# Mutations in a minibinder against a Bacillota PIN domain-containing protein

Target, a PIN domain-containing protein from Bacillota: MIYVVDTNVFSRSLNNLSLDVFGEDIYVPWSDGMNNGQIISVDEVYNELDNHWGASVAKNKRTKEGAWLHDHKSAFKNLTNEECKIVADIFKSKKFREGVKEKSLRNGTPEADAFLVAKAKIVSGIIVTDESNTKPNAEKIPNICVAFEVPYITKDDFYRVLKNISKGQAELDSVTVYRKLKCKENTA

Starting binder, 66 residues: NRLAASIAFHRMLTRFLKEYFAERDEEDDSPAEAEARRLYRELLDVDEEDVAEVSRIQDRIFELLN

All structures and binding outcomes here were predicted by computation, and none was measured.

Variant 1. F16Y/D59N was made in the starting design, the first reference. Phe16, on binder helix 1, lay against the target's Cys84, Val87 and Phe115, and Asp59, on helix 3, formed a salt bridge with the target's Arg97. The variant's predicted grip on the target was looser than before, and the reference stayed. No reliable bound arrangement emerged. A hydroxyl in a nonpolar patch or the loss of a charge pair could have been costly, but this variant could not separate the two.

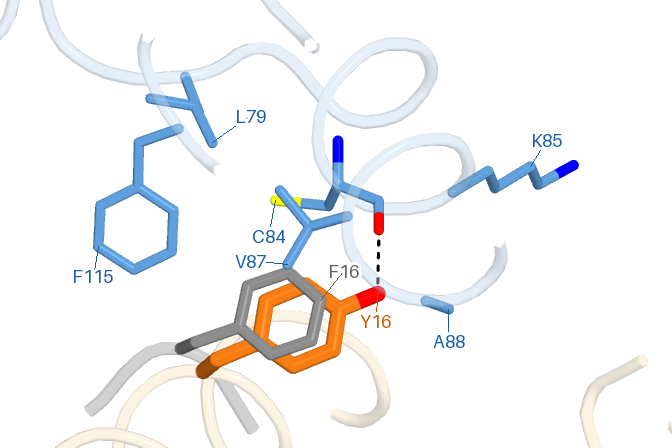
F16Y near target residues Cys84, Val87 and Phe115, with the old side chain in gray, the new one in orange and the target's residues in blue. These views use one predicted model apiece and draw its polar contacts as dashes; some don't hold up in repeat predictions, and the text doesn't count them.

Variant 2. In Y20R/D59N, the Asp59 salt bridge was again removed, along with the helix 1 tyrosine that grazed the target's Cys84 and Ala88. The pair tended to leave predicted binding alone and was not kept. Arg20 found no lasting partner, Asn59 hydrogen-bonded to the target's Arg97 and Glu98, and the binder's Arg2 gained a salt bridge to the target's Glu102. Hydrogen bonds apparently could stand in for the charge pair at 59, which made F16Y the likelier cause of the loss in variant 1.

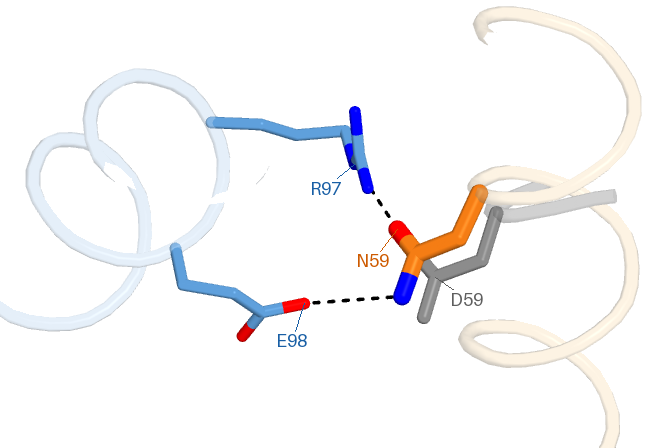
D59N beside target residues Arg97 and Glu98.

Variant 3. L13A/F16K changed Leu13, which rested on the target's Phe91, and Phe16, its neighbor one helical turn along. The predicted outcome was a loss of affinity, so the reference stood. The binder could not be placed on the target with confidence. Shortening the leucine probably left a gap, while lysine brought a charge to the nonpolar surface around the target's Val87 and Phe115. Neither mutation was tested alone.

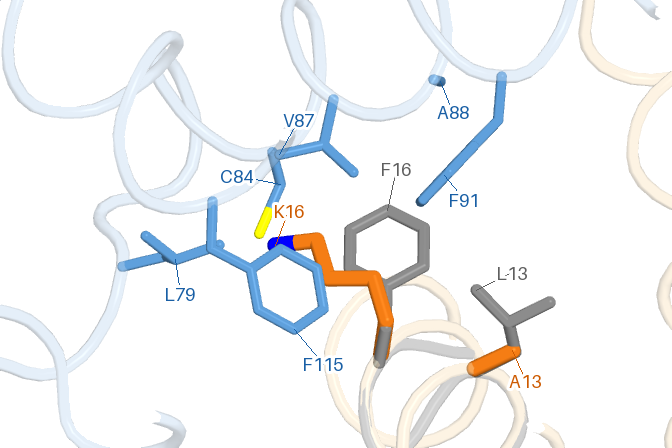
F16K and L13A, laid onto the earlier design's pose, with target residues Cys84, Val87, Phe91 and Phe115.

Variant 4. R2M/A8W altered the start of helix 1, where Arg2 leaned on the target's Leu105 and Ala8 on its Pro110. Relative to the reference, the modelled interaction was neither stronger nor weaker, and the mutations were dropped. Met2 kept the Leu105 contact, and Trp8 spread across the target's Thr109 and Pro110. The binder's Met12 also reached the target's Phe91, and Asp59 paired with the target's Lys94. Methionine plausibly replaced the nonpolar stem of arginine, and the target loop seemed to accept a large ring without rewarding it.

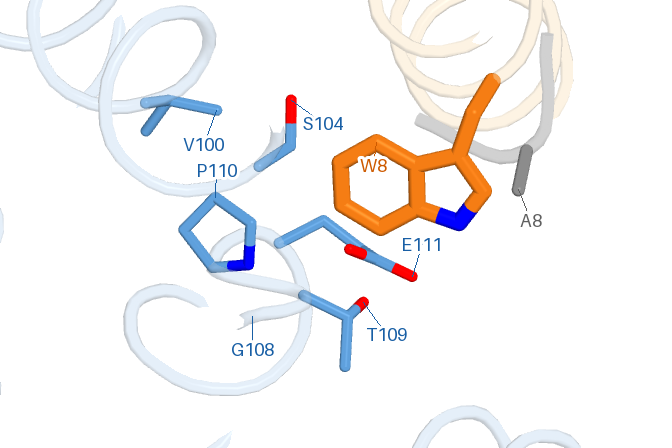
A8W beside the target stretch Gly108, Thr109, Pro110 and Glu111.

Variant 5. R24F/F62V replaced Arg24, a binder loop residue near the like charge of the target's Lys85, and Phe62, which lay on helix 3 against the target's Phe91 and Arg97. Together the mutations were predicted to disfavor binding, and they were discarded. There was no dependable pose to inspect. Valine is much smaller than phenylalanine and less suited to a helix, so lost packing was a reasonable explanation, although Phe24 may have contributed.

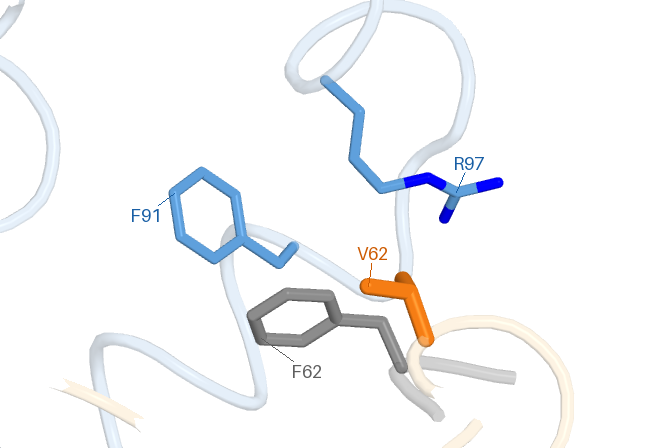
F62V with target residues Phe91 and Arg97.

Variant 6. R15K/R24K exchanged two arginines for lysines: Arg15 on helix 1, salt-bridged to the target's Glu44, and Arg24 near the target's Lys85. The computed grip was no tighter or looser than before, and the reference was unchanged. Lys15 preserved the salt bridge, while Lys24 made no persistent contact. Either positive side chain appeared able to serve Glu44.

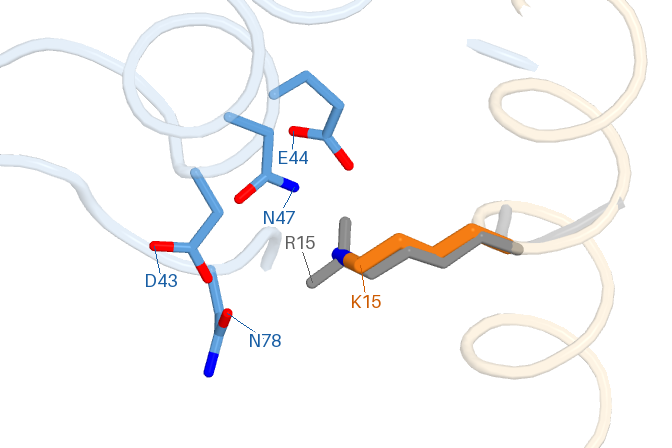
R15K with target residues Asp43, Glu44, Asn47 and Asn78.

Variant 7. E23Q changed a glutamate at the far end of helix 1 that only brushed the target's Asn81. It improved predicted binding by a large margin and became the reference. Gln23 settled against Asn81. Because glutamine is about the size of glutamate, the likely benefit was the removal of a negative charge near the target's Leu79 to Asn81 stretch, where backbone carbonyls would suit a hydrogen-bond donor better. The modest change in contacts did not by itself explain the size of the gain.

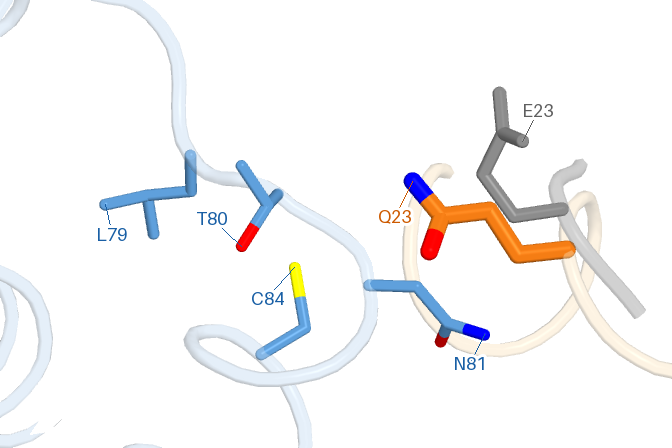
E23Q with target residues Leu79, Thr80, Asn81 and Cys84.

Variant 8. F62I/E63W, built on the E23Q reference, changed Phe62, which contacted the target's Phe91 and Arg97, and Glu63, which lightly touched the target's Lys92. The predicted outcome was a large loss of affinity, and neither mutation was retained. No credible complex was obtained. As in variant 5, a branched aliphatic residue had replaced the ring at 62, suggesting that this site favored a flat aromatic surface. Both variants carried a second mutation, however, and the bulky Trp63 could also have interfered.

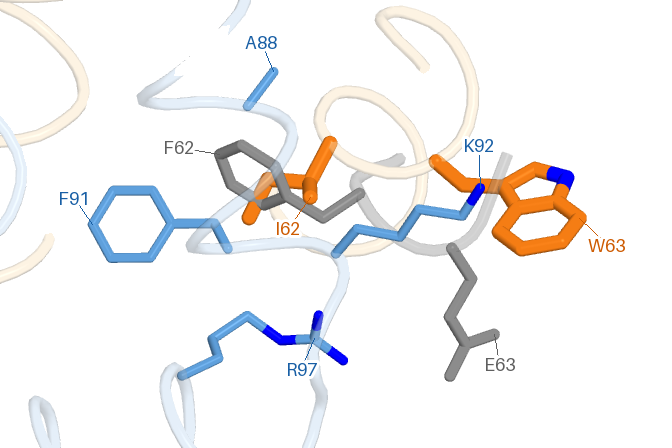
F62I and E63W with target residues Ala88, Phe91, Lys92 and Arg97.

Variant 9. F16I replaced the ring that, in this reference, met the target's Cys84, Val87, Ala88 and Phe115. It made the computed interaction neither stronger nor weaker and was not adopted at this step. Ile16 held Cys84, Val87 and Ala88 but not Phe115. Nearby contacts shifted: the binder's Met12 moved from the target's Pro110 to Phe91, and the binder's Glu19 took over from Tyr20 against Cys84. The patch seemed to accept a smaller side chain that remained nonpolar.

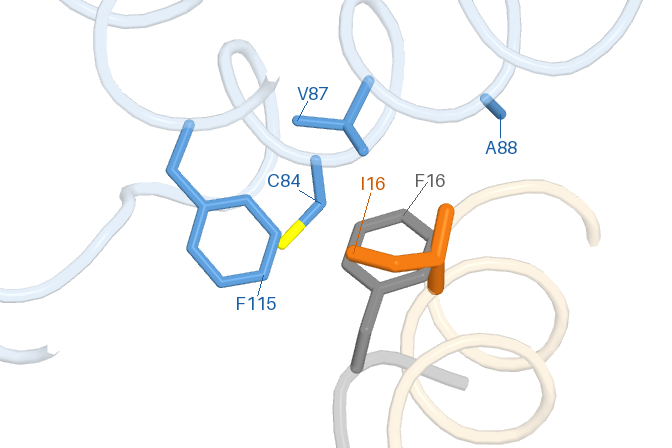
F16I with target residues Cys84, Val87, Ala88 and Phe115.

Variant 10. D59E lengthened the helix 3 aspartate that lay against the target's Arg97, salt-bridged to it and close to the like-charged Glu98. The mutation was predicted to disfavor binding strongly, so the reference was kept. Glu59 retained the salt bridge and the proximity to Glu98 but no longer nestled against Arg97. Since asparagine had been tolerated in variant 2, a short side chain may have mattered more than charge, though the contacts accounted only partly for so large a drop.

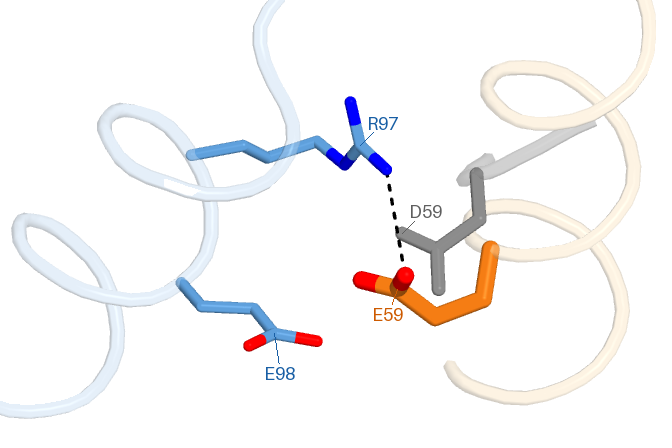
D59E beside target residues Arg97 and Glu98.

Variant 11. Q23R put arginine in place of the glutamine resting on the target's Asn81. The variant's expected grip was about the same as before, and Gln23 stayed. Arg23 hydrogen-bonded to the backbone of the target's Leu79 and Thr80 and to Asn81, and also touched Cys84. These added bonds brought no evident advantage, consistent with the idea that the main benefit at 23 came from removing the acid.

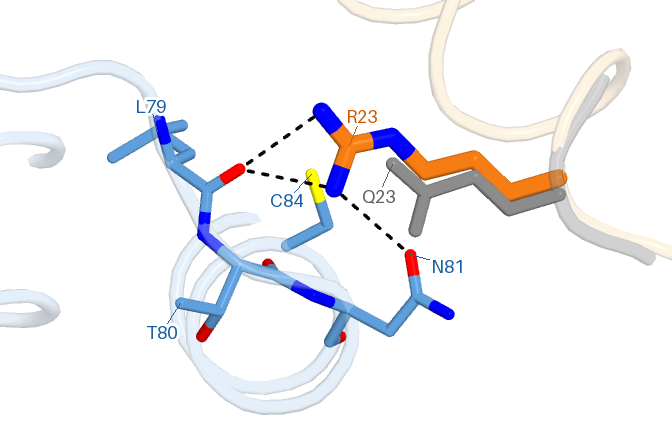
Q23R with target residues Leu79, Thr80, Asn81 and Cys84.

Variant 12. A8E introduced a charge where Ala8 just skimmed the target's Pro110. It left modelled binding essentially unchanged and was not carried forward. Glu8 was equally marginal at Pro110. Elsewhere, the binder's Ser6 and Gln23 gained hydrogen bonds to the target's Lys101 and Leu79 backbone, respectively, while Tyr20 lost the target's Ala88. With both tryptophan and glutamate tolerated, position 8 looked like a permissive edge site.

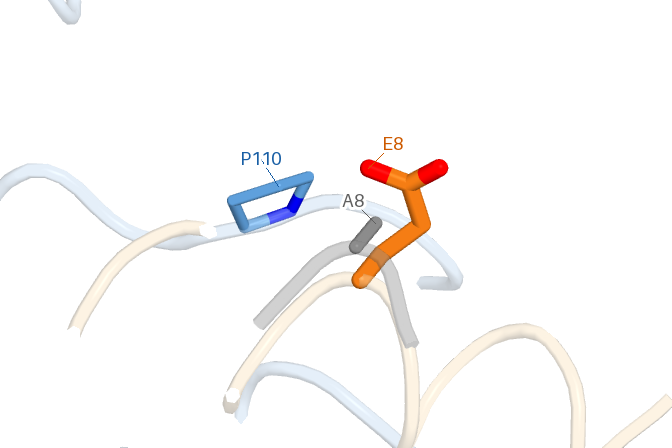
A8E beside target residue Pro110.

Variant 13. R24K/L65W changed Arg24, which in this reference hydrogen-bonded to the target's Asn81 and lay along Lys85, and Leu65, a helix 3 residue that scarcely reached the target's Ala88 and Lys92. A large loss of affinity was predicted, and the pair was rejected. Trp65 pressed against Ala88 and Lys92, but Lys24 had no stable partner. Binder-to-target contacts from Phe9 to Ser104, Tyr20 to Ala88 and Asp59 to Arg97 loosened, although Asp59 gained a salt bridge to Lys94. The tryptophan may have pushed the binder out of position. R24K could not be cleared either, since Arg24 now made contacts it had lacked when variant 6 was tested.

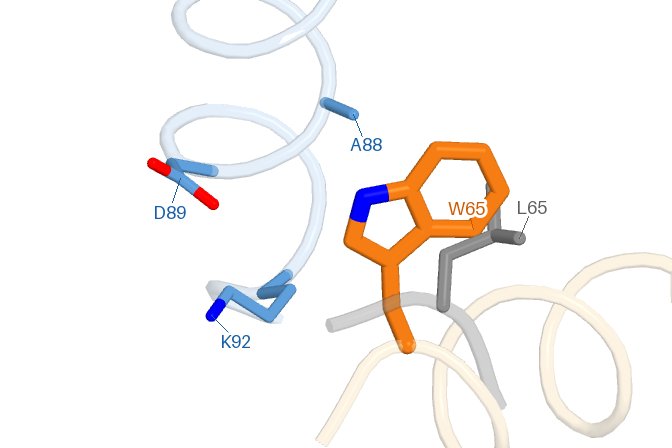
L65W with target residues Ala88, Asp89 and Lys92.

Variant 14. F16I/E19R combined the isoleucine substitution in the target's Cys84, Val87, Ala88 and Phe115 patch with a charge reversal at Glu19, which lay at the fringe of Cys84. The modelled interaction was much stronger, and this became the reference, carrying E23Q with it. Ile16 contacted the whole patch, including Phe115. Arg19 lay over Cys84 and hydrogen-bonded to Asn81 and the backbone of Leu79 and Thr80. The binder's Met12 and Phe62 also gained the target's Phe91 and Lys92, respectively. Because F16I alone had been neutral, the gain appeared to need E19R, either by itself or together with Ile16. Again an acid near this target loop had given way to a hydrogen-bond donor.

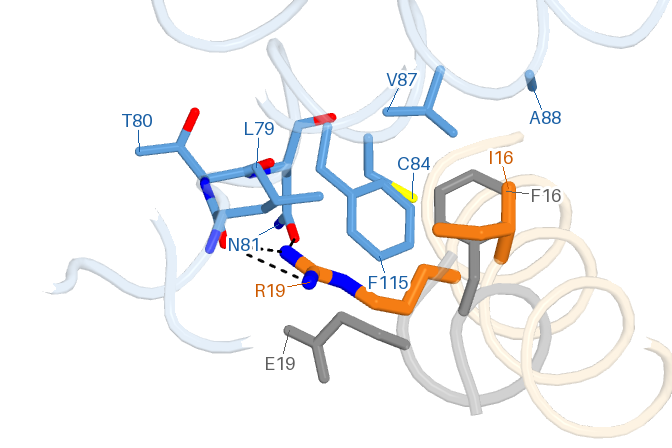
F16I and E19R with target residues Leu79, Thr80, Asn81, Cys84, Val87, Ala88 and Phe115.

Variant 15. F9Q replaced the helix 1 phenylalanine lying across the target's Val100 and Lys101. It strongly disfavored binding in the prediction and was discarded. Gln9 kept only Val100. Farther away, the binder's Arg19 lost its bond to the target's Thr80 backbone, and Phe62 lost the target's Lys92. A polar amide probably could not cover the valine and the lysine's hydrocarbon stem as the ring had, which may have unsettled the rest of the interface.

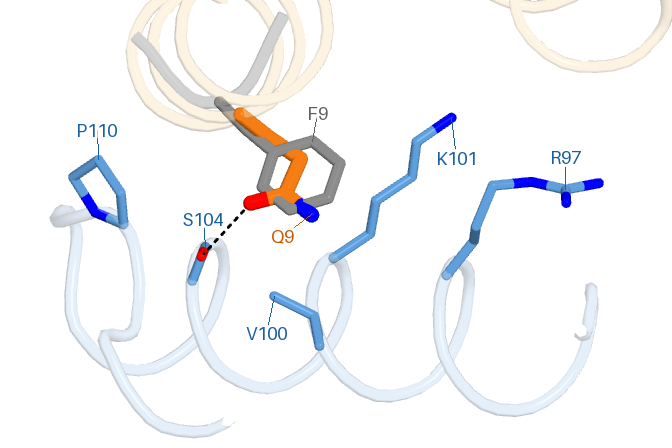
F9Q with target residues Arg97, Val100, Lys101, Ser104 and Pro110.

Variant 16. R19A truncated the arginine that bonded to the target's Leu79, Thr80 and Asn81 and covered Cys84. The predicted grip was looser than before, so Arg19 was retained. Ala19 still touched Cys84 but made none of those hydrogen bonds, and the binder's His10 lost its bond to the target's Lys101. This suggested that arginine contributed through its own polar contacts, beyond simply displacing a glutamate.

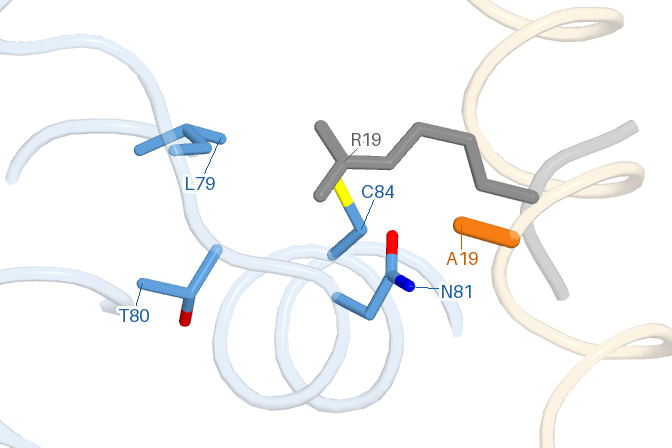
R19A with target residues Leu79, Thr80, Asn81 and Cys84.

Variant 17. I16F restored the original phenylalanine where Ile16 met the target's Cys84, Val87, Ala88 and Phe115, this time with Arg19 present. It greatly worsened predicted binding, and Ile16 stayed. Phe16 missed Phe115, and the binder's Ala8, Met12 and Arg19 lost the target's Pro110, Phe91 and Thr80 backbone, respectively. Phenylalanine and isoleucine had been about equivalent alongside Glu19, so the two positions appeared to be coupled. The smaller isoleucine may have let helix 1 sit where Arg19 could engage the loop fully.

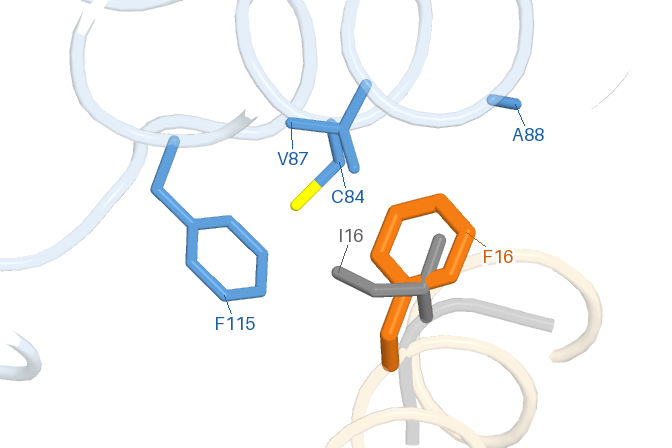
I16F with target residues Cys84, Val87, Ala88 and Phe115.

The best design overall was variant 14, carrying F16I/E19R/E23Q. It was predicted to bind far better than the starting design, with a confidently modelled interface.

Final binder: NRLAASIAFHRMLTRILKRYFAQRDEEDDSPAEAEARRLYRELLDVDEEDVAEVSRIQDRIFELLN

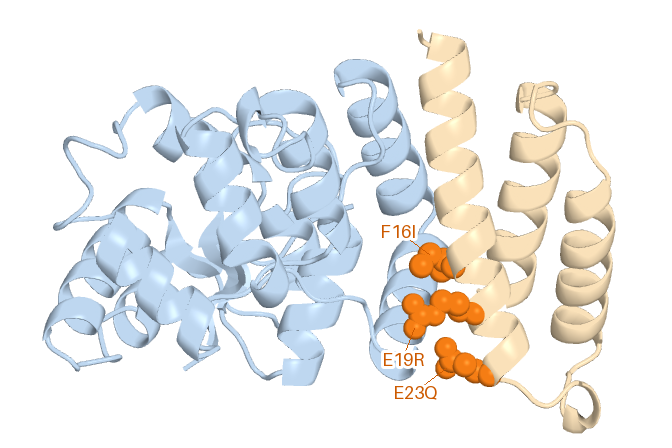
The whole final complex, with the target in pale blue, the binder in pale orange and the side chains that differ from the start as orange spheres.

The predictions favored a nonpolar face on binder helix 1. Phe9 covered the target's Val100 and Lys101, Met12 and Leu13 met its Phe91, and Ile16 filled the patch formed by its Cys84, Val87, Ala88 and Phe115. Beyond that face, they favored hydrogen-bond donors over acids toward the target's Leu79 to Asn81 stretch: arginine at binder position 19, paired with isoleucine at 16, and glutamine or arginine at 23. On helix 3, they favored a short polar side chain at 59 for the target's Arg97 and, less certainly, an aromatic ring at 62 for its Phe91, Lys92 and Arg97. Binder positions 2 and 8 tolerated the substitutions tried, as did 15 when it stayed positive.

The single changes most clearly disfavored were glutamine at 9, glutamate at 59, alanine at 19, and phenylalanine at 16 once Arg19 was present. Tyrosine or lysine at 16, alanine at 13, valine or isoleucine at 62 and tryptophan at 63 or 65 were also suspect, though each was seen only alongside another mutation.